# Covering a greasy strand face: a binder for a zinc-ribbon OB-fold protein

## The surface we want to cover

Our target is a zinc-ribbon domain-containing OB-fold protein from Bacillaceae. The surface the binder covers is mostly strand, running through Tyr67, Ile69, Val70, Ala86, Val88 and Tyr98. Around it sit the helix residues Phe18, Trp19 and Phe78, and loops carrying Tyr41, Pro42 and Pro47. It is largely greasy and aromatic, with polar spots at Arg72, Thr96, Arg100 and Tyr107.

Every structure and every outcome here is computed; nothing has been measured at the bench.

Target sequence: MAEETKIDYGIFQEAKEFWEGVERSEFFIQRCQDCGQYIFYPRAHCPHDMGSLNYERVSGNGRILTYSIVIRTGDPQFTNLTPFVAAVVKLEEGPTLYTRIDVEDPYSITFNQEVEVVFKEQEGRKIPLFKPVNHVS

The binder is a 63-residue miniprotein. Its helix 2, strand 1, helix 3 and connecting loops meet the target.

Starting design: SKKRRERIKRVKELIKKNPVIGGLEPSIMPSFLDEDGGLEVDPRFKKNKKRMIDLMVEEFLNQ

Predicted starting complex, target first:
């Protein structure tokens, strides 16, 4: 029997493979086939040279370029999450992205701290967050 | 500045059209980009918030 798949609200065609990867706990981002640069925020064409973009599975490793700690918000979706870390993460592959850092103590993180992607269930779907890397020497 | 506010406005419109563009938690990005309200950050990190906004605007508009 063929399984009917409903179209996800708010997902454009360019983001489909990203979210399918997230459902499998895999981190997929686009790479330009002409210049080789990686693109995180989905696009129809490479913003540098208009080249074709294909998704690749990547490590999900990066580091915190900068961050702030949100202590109060008027948004009811996030009121219970304060205080939380909002950060710009630079991926190993080059792109930067905005995310929340999944850590119990938001004041324990540092600049340039290594982080890795983690996939968490929230309101009926997986979402990607980033968490500090635990060093095992 | 007037140019900076215009660039932030452009990013907000992009995020509305495709929430996944707003990051891994797409519903928080528009509130964070709002310099005049919505979010209060720990004062030790206020300059960081400005830098975060500028980095993300650069990523969305110059990439």

This design is our first template. A variant replaces the template only if it is predicted to bind better; otherwise its substitutions are dropped.

## The helix 3 edge and the loop before helix 2

We begin on helix 3 with Glu59 to Gln. Glu59 lies against the target's Tyr41 and Thr96 and hydrogen-bonds to Thr96, both side chain and backbone. Predicted binding stays about level, so the template stands. Gln59 keeps both hydrogen bonds but loses Tyr41. Glutamine is polar and close in size to glutamate, which probably explains the small effect.

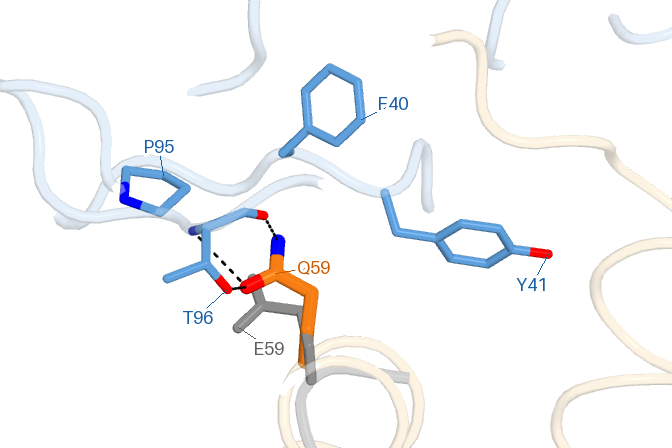
Glu59 to Gln, with the old side chain in gray, the new one in orange and the target's Phe40, Tyr41, Pro95 and Thr96 in blue. The close-ups each come from a single predicted structure, whose polar contacts are dashed; a bond that most other predictions lack is treated as absent in the text.

The next variant combines Leu24 to Ile, Ser27 to Tyr and Arg51 to His. Leu24 touches the target's Phe18 and Pro128, Ser27 only grazes Gln77 and Phe78, and Arg51 rests on Thr66. The prediction is again roughly even. Ile24 now meets Phe18, Trp19, Phe40 and Pro42, Tyr27 reaches Trp19 and Arg125, and His51 keeps Thr66. One greasy residue replaces another at 24, a mild swap, though the three effects can't be separated.

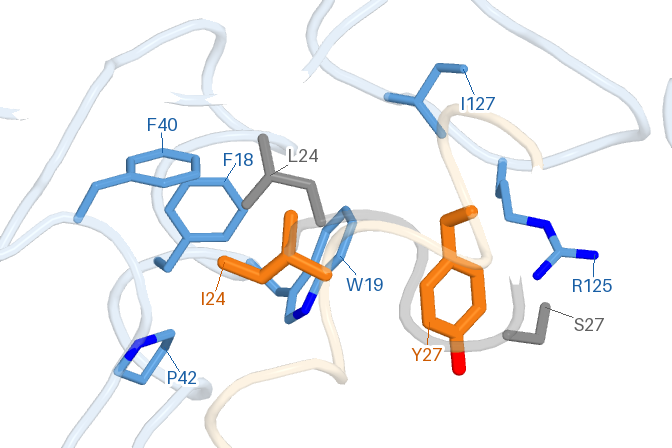
Leu24 to Ile and Ser27 to Tyr, the old binder laid onto the new pose, with the target's Phe18, Trp19, Phe40, Pro42, Arg125 and Ile127.

Now Pro26 to Gln, in the same loop. Pro26 has only a glancing contact with the target's Arg125. The substitution makes no real difference to predicted binding. Gln26 is just as loosely placed, near Gln77 and Phe78. A side chain with so little to hold probably has little to lose.

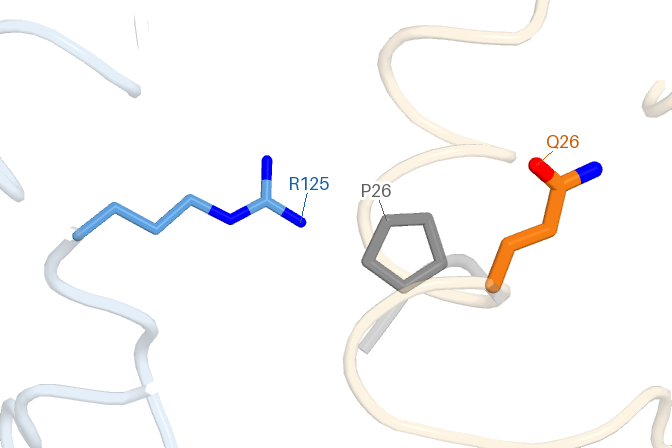
Pro26 to Gln, with the target's Arg125.

## The strand end, the loops and the middle of helix 3

At the end of strand 1 we try Asp42 to Phe. Asp42 pairs backbone to backbone with the target's Ile69, and it also contacts and hydrogen-bonds to Tyr107. The variant is predicted to bind about as well as the template, no better. Phe42 keeps the backbone pairing and touches Ile69, Ile71 and Tyr107, but the hydrogen bond to Tyr107 is gone. Perhaps the added greasy contact offsets the lost polar one.

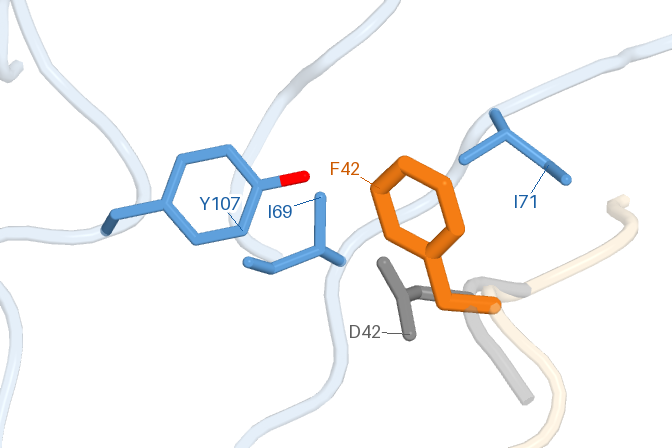
Asp42 to Phe, with the target's Ile69, Ile71 and Tyr107.

Back in the loop, Glu25 to Asp. Glu25 makes only slight contact with the target's Phe78. Predicted binding hardly moves, and the template is unchanged. Asp25 does form a salt bridge with Arg125, yet this earns no predicted gain; the contacts alone don't say why.

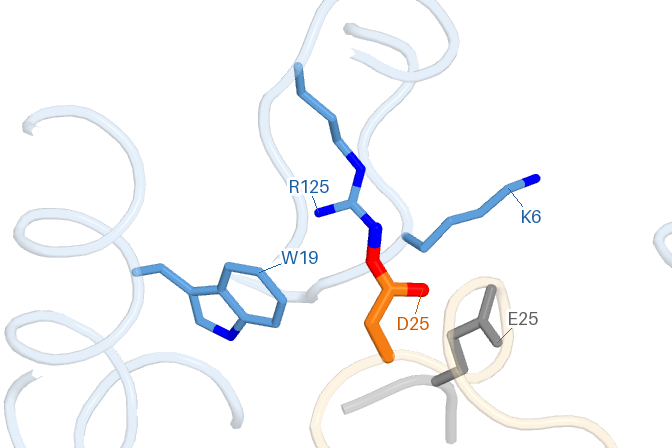
Glu25 to Asp, the old binder laid onto the new pose, with the target's Lys6, Trp19 and Arg125.

Next, Met56 to Pro, in helix 3. Met56 sits against the target's Tyr41, Val88, Leu97 and Tyr98. This substitution is predicted to weaken binding greatly. The model no longer settles on a trustworthy placement, so there are no new contacts to read. Proline tends to disrupt helices, and that is the likely trouble.

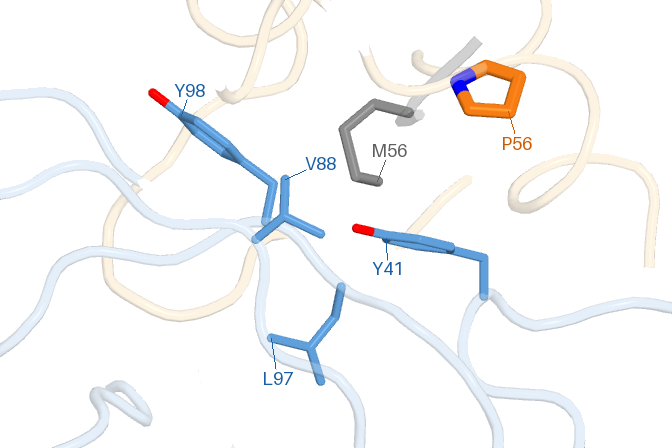
Met56 to Pro, the variant laid onto the earlier design's pose, with the target's Tyr41, Val88, Leu97 and Tyr98.

Then Ile21 to Trp, in the loop. Ile21 touches the target's Tyr41. The result is close to a tie, and Ile21 stays. Trp21 covers Tyr41, Pro42 and Arg43 and hydrogen-bonds to the backbone of Pro42. A bigger aromatic side chain finds more to touch, but here extra contact brings no clear predicted gain.

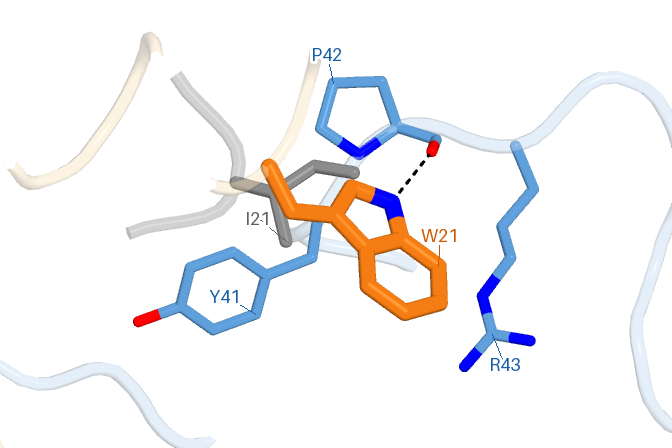
Ile21 to Trp, with the target's Tyr41, Pro42 and Arg43.

## From the strand end to both helices

We return to position 42 with Asp42 to Glu. In the template, Asp42 still pairs with the target's Ile69 through its backbone and hydrogen-bonds to Tyr107. This one is predicted to strengthen binding, and Glu42 joins the template. It keeps the backbone pairing and the Tyr107 hydrogen bond while adding contact with Ile69 and Ile71. The longer side chain probably lets it do both jobs.

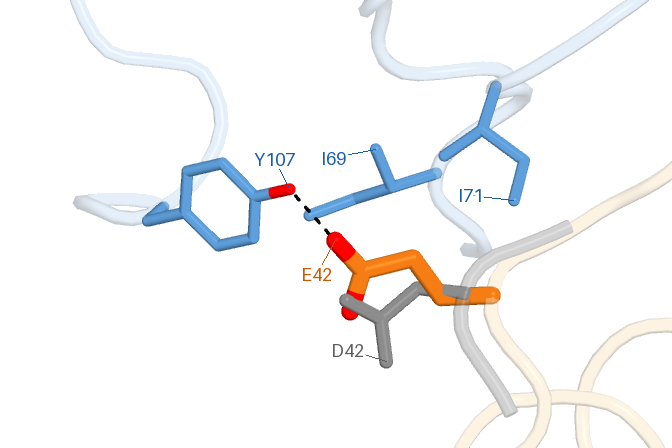
Asp42 to Glu, with the target's Ile69, Ile71 and Tyr107.

On that template, three substitutions come together: Asn18 to Ile, Met52 to Leu and Met56 to Ile. Asn18 touches the target's Phe12. Met52 spans Thr66, Tyr67, Ser68, Ala86, Ala87, Val88 and Tyr98, and Met56 meets Tyr98. The combination is a predicted loss. Ile18 moves to Ile11, Leu52 gives up Tyr98, and Ile56 keeps it. Leucine's different shape may fill the space at 52 less well, but no single substitution can be blamed.

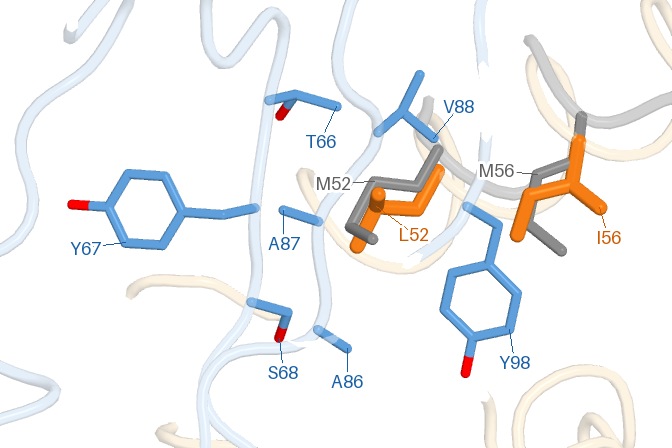
Met52 to Leu and Met56 to Ile, with the target's Thr66, Tyr67, Ser68, Ala86, Ala87, Val88 and Tyr98.

Now Ser27 to Lys by itself. Ser27 hydrogen-bonds to the target's Gln77. Predicted binding comes out nearly unchanged, so Ser27 remains. Lys27 forms a salt bridge with Asp75 and touches Phe78, but the binder shifts and Ile28 loses Phe78 and Phe84. The new charge pairing may be paid for by those lost greasy contacts.

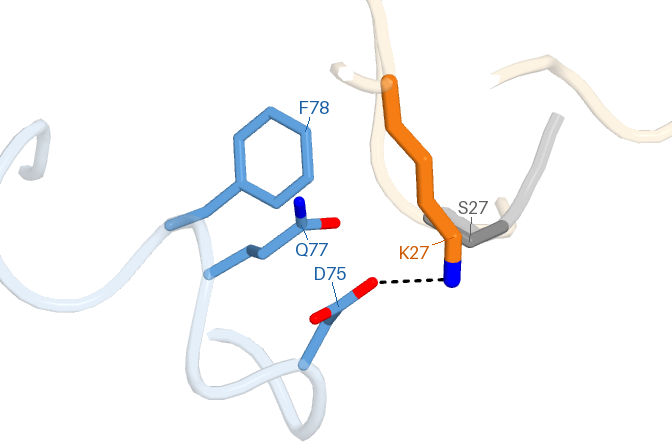
Ser27 to Lys, the old binder laid onto the new pose, with the target's Asp75, Gln77 and Phe78.

The next variant carries Arg44 to Lys, Glu59 to Gln and Asn62 to Lys. Arg44 scarcely meets the target's Tyr107. Glu59 contacts Tyr41, Pro95 and Thr96, with hydrogen bonds to Thr96. Asn62 hydrogen-bonds to His48 and to the backbone of Pro47. Together they are predicted to weaken binding. Lys44 has no lasting partner, Gln59 keeps its hydrogen bonds but loses contact with Pro95, and Lys62 gives up both of its own. Glu59 to Gln alone was about neutral on the first template, so the loss at 62 is a suspect, not a proven cause.

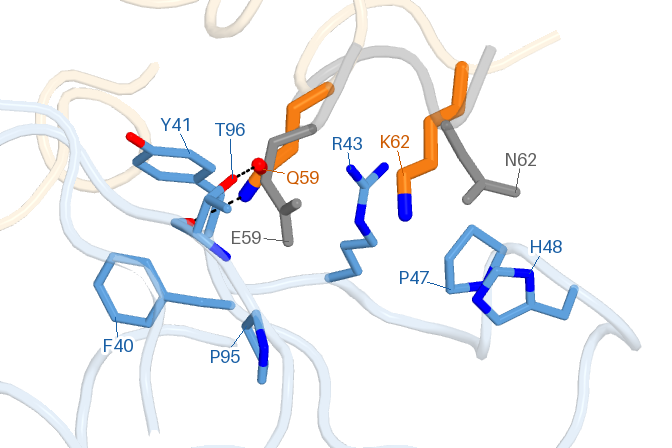
Glu59 to Gln and Asn62 to Lys, with the target's Phe40, Tyr41, Arg43, Pro47, His48, Pro95 and Thr96.

## Helix 2 and its flanks

Here Ser27 to Lys returns, joined by Ile28 to Leu and Ser31 to Glu. Ser27 hydrogen-bonds to the target's Gln77, Ile28 lies on Phe78, Phe84 and Tyr98, and Ser31 has no steady partner. The trio is a predicted gain, and all three enter the template beside Glu42. Lys27 is only loosely engaged and Leu28 keeps its three neighbors. Glu31 hydrogen-bonds to Thr73 and to the backbone of Gly74. Those polar contacts may help, but the credit belongs to the set.

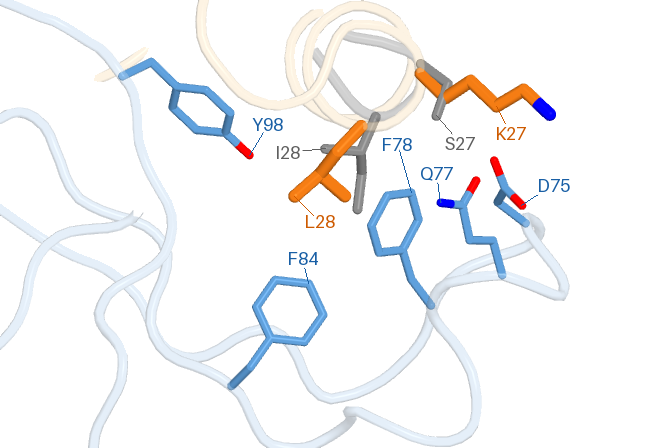
Ile28 to Leu and Ser27 to Lys, with the target's Asp75, Gln77, Phe78, Phe84 and Tyr98.

Another trio: Glu25 to Asp, Leu39 to Lys and Glu59 to Ser. Glu25 now forms a salt bridge with the target's Arg100 and touches Phe78 and Ile127. Leu39 covers Val70, and Glu59 holds Tyr41, Pro95 and Thr96. The predicted loss is large. Asp25 keeps the salt bridge but not Ile127, Lys39 reaches Val70 and Thr73, and Ser59 keeps its hydrogen bonds to Thr96 but no longer covers Pro95. Shorter side chains at 25 and 59 reach less of the target, which may contribute.

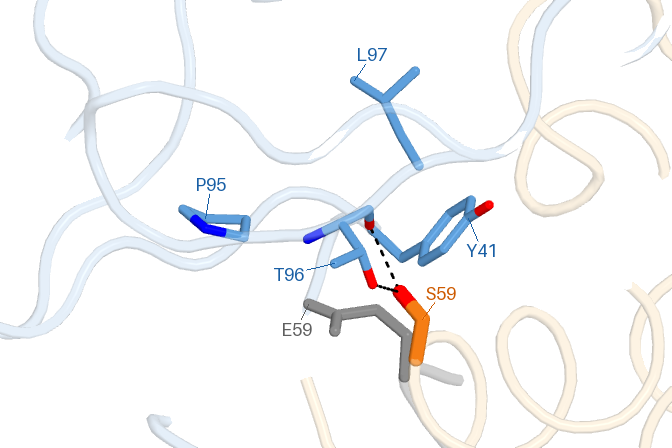
Glu59 to Ser, with the target's Tyr41, Pro95, Thr96 and Leu97.

Next come Glu40 to Leu, Phe45 to Tyr and Asn48 to Pro. Glu40 pairs with the target's Ile71 and Arg72 through its backbone and forms a salt bridge with Arg72. Phe45 covers Tyr67, Ser68 and Ile69, and Asn48 hydrogen-bonds to the backbone of Tyr67. Predicted binding drops steeply, and the placement can't be trusted enough to list contacts. Leucine has no charge to offer Arg72, one likely cost among three untested separately.

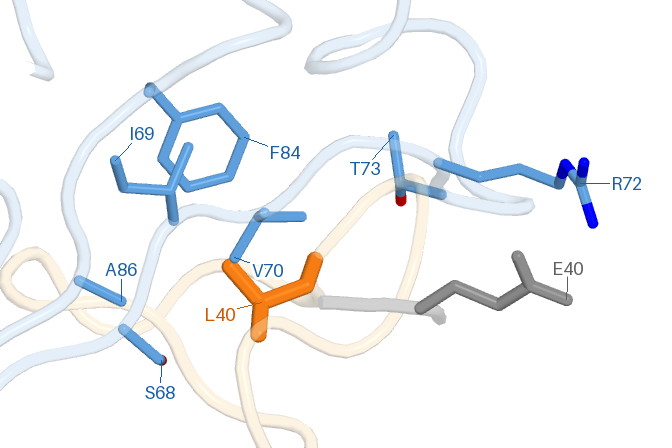
Glu40 to Leu, the variant laid onto the earlier design's pose, with the target's Ser68, Ile69, Val70, Arg72, Thr73, Phe84 and Ala86.

Then a single substitution, Leu24 to Pro. Leu24 rests against the target's Thr99, Pro128 and Phe130. The variant is predicted to bind far more weakly. Pro24 is left with a backbone hydrogen bond to Arg125, the binder shifts, and Glu25 loses its salt bridge with Arg100. Losing leucine's greasy contacts is probably part of the cost.

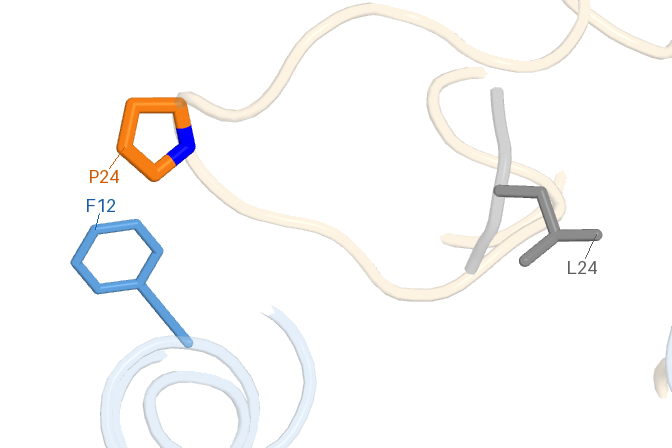
Leu24 to Pro, the old binder laid onto the new pose, with the target's Phe12.

The same position features in Asn18 to Leu, Leu24 to Phe and Glu31 to Ser. Asn18 touches the target's Phe12, Leu24 holds Thr99, Pro128 and Phe130, and Glu31 hydrogen-bonds at Thr73 and Gly74. Binding is predicted to weaken. Leu18 moves to Tyr41, Phe24 to Phe12, and Ser31 merely brushes Tyr98. The binder shifts again, and Glu25 loses Arg100. Serine's shorter side chain may fall short of Glu31's partners, but the three are not separated.

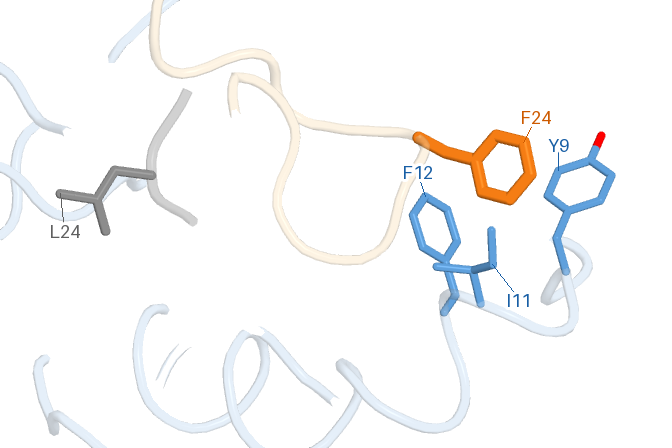
Leu24 to Phe, the old binder laid onto the new pose, with the target's Tyr9, Ile11 and Phe12.

## Position 20 and the aromatic contacts

In the loop, Val20 to Glu. Val20 is greasy and touches the target's Phe12, Ala15 and Trp19. Would a charge be tolerated here? It is predicted to strengthen binding, and Glu20 joins the template. Glu20 touches Ile11 and Phe12, and its backbone hydrogen-bonds to Trp19. The contacts don't really explain the gain: the acid itself finds no charged partner, and Glu31 now sits near the like-charged Asp75.

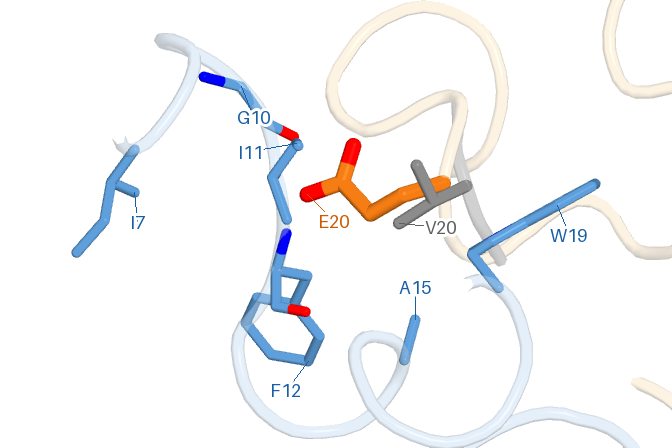
Val20 to Glu, with the target's Ile7, Gly10, Ile11, Phe12, Ala15 and Trp19.

The next variant combines Lys27 to Arg, Phe32 to Asn and Phe45 to Leu. Lys27 touches the target's Phe78, Phe32 fits among Val70, Ala86 and Tyr98, and Phe45 covers Tyr67, Ser68 and Ile69. A large predicted loss follows. Arg27 forms a salt bridge with Glu123 but sits near Arg125, Asn32 keeps only Tyr98, and Leu45 holds its three neighbors. Polar asparagine probably suits the greasy site at 32 poorly, though it isn't tested alone.

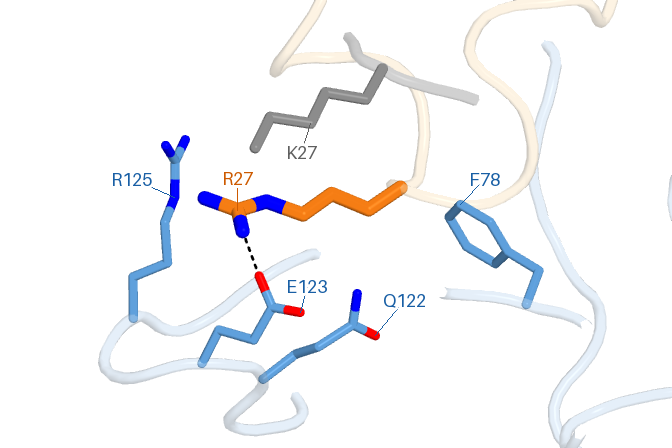
Lys27 to Arg, the old binder laid onto the new pose, with the target's Phe78, Gln122, Glu123 and Arg125.

Finally, Phe32 to Trp, from the same greasy spot beside the target's Val70, Ala86 and Tyr98. It is predicted to weaken binding, so Phe32 stays. Trp32 keeps Tyr98 but trades Val70 and Ala86 for Thr99 and Arg100. Tryptophan may simply be too large for the space phenylalanine fills.

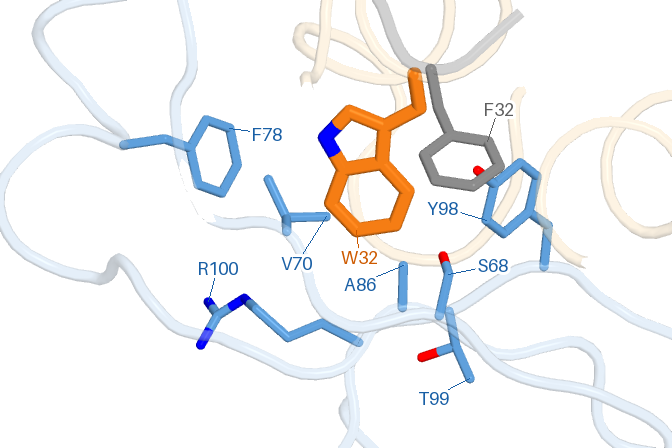
Phe32 to Trp, with the target's Ser68, Val70, Phe78, Ala86, Tyr98, Thr99 and Arg100.

## The design that stands

The best design is the template carrying Glu20, Lys27, Leu28, Glu31 and Glu42. It is predicted to bind far better than the starting design, with a confidently modelled interface.

Final design: SKKRRERIKRVKELIKKNPEIGGLEPKLMPEFLDEDGGLEVEPRFKKNKKRMIDLMVEEFLNQ

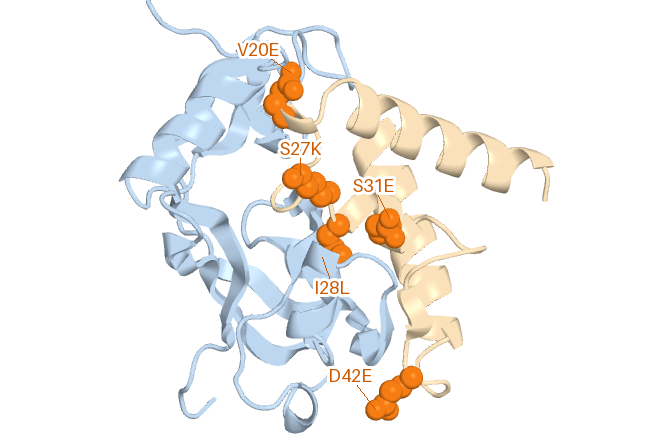
The whole final complex, with the target in pale blue, the binder in pale orange and the side chains that differ from the start as orange spheres.

## What this target wants from a binder

The predictions favor a greasy center. Phe32 belongs against the target's Val70, Ala86 and Tyr98: tryptophan alone is predicted to cost binding, and asparagine appears in a much weaker combination. Leucine suits position 24, where proline is strongly disfavored; isoleucine looked neutral and phenylalanine did poorly, each only in company. Methionines at 52 and 56 are the safe choice, and proline at 56 is to be avoided.

Around that center, they favor polar side chains that still reach. Glutamate at 42 combines a hydrogen bond to Tyr107 with contact on Ile69 and Ile71. At 59, glutamate or glutamine can serve Thr96, while serine is doubtful. Keeping Glu40 opposite Arg72 and Asn48 near Tyr67 is prudent, though their replacements were tried only together.

At the rim, Glu20 is favored without a clear explanation. Lys27, Leu28 and Glu31 are supported as a set; lysine alone was neutral. Extra contacts or a new salt bridge don't guarantee a predicted gain, so judge a substitution also by what it gives up.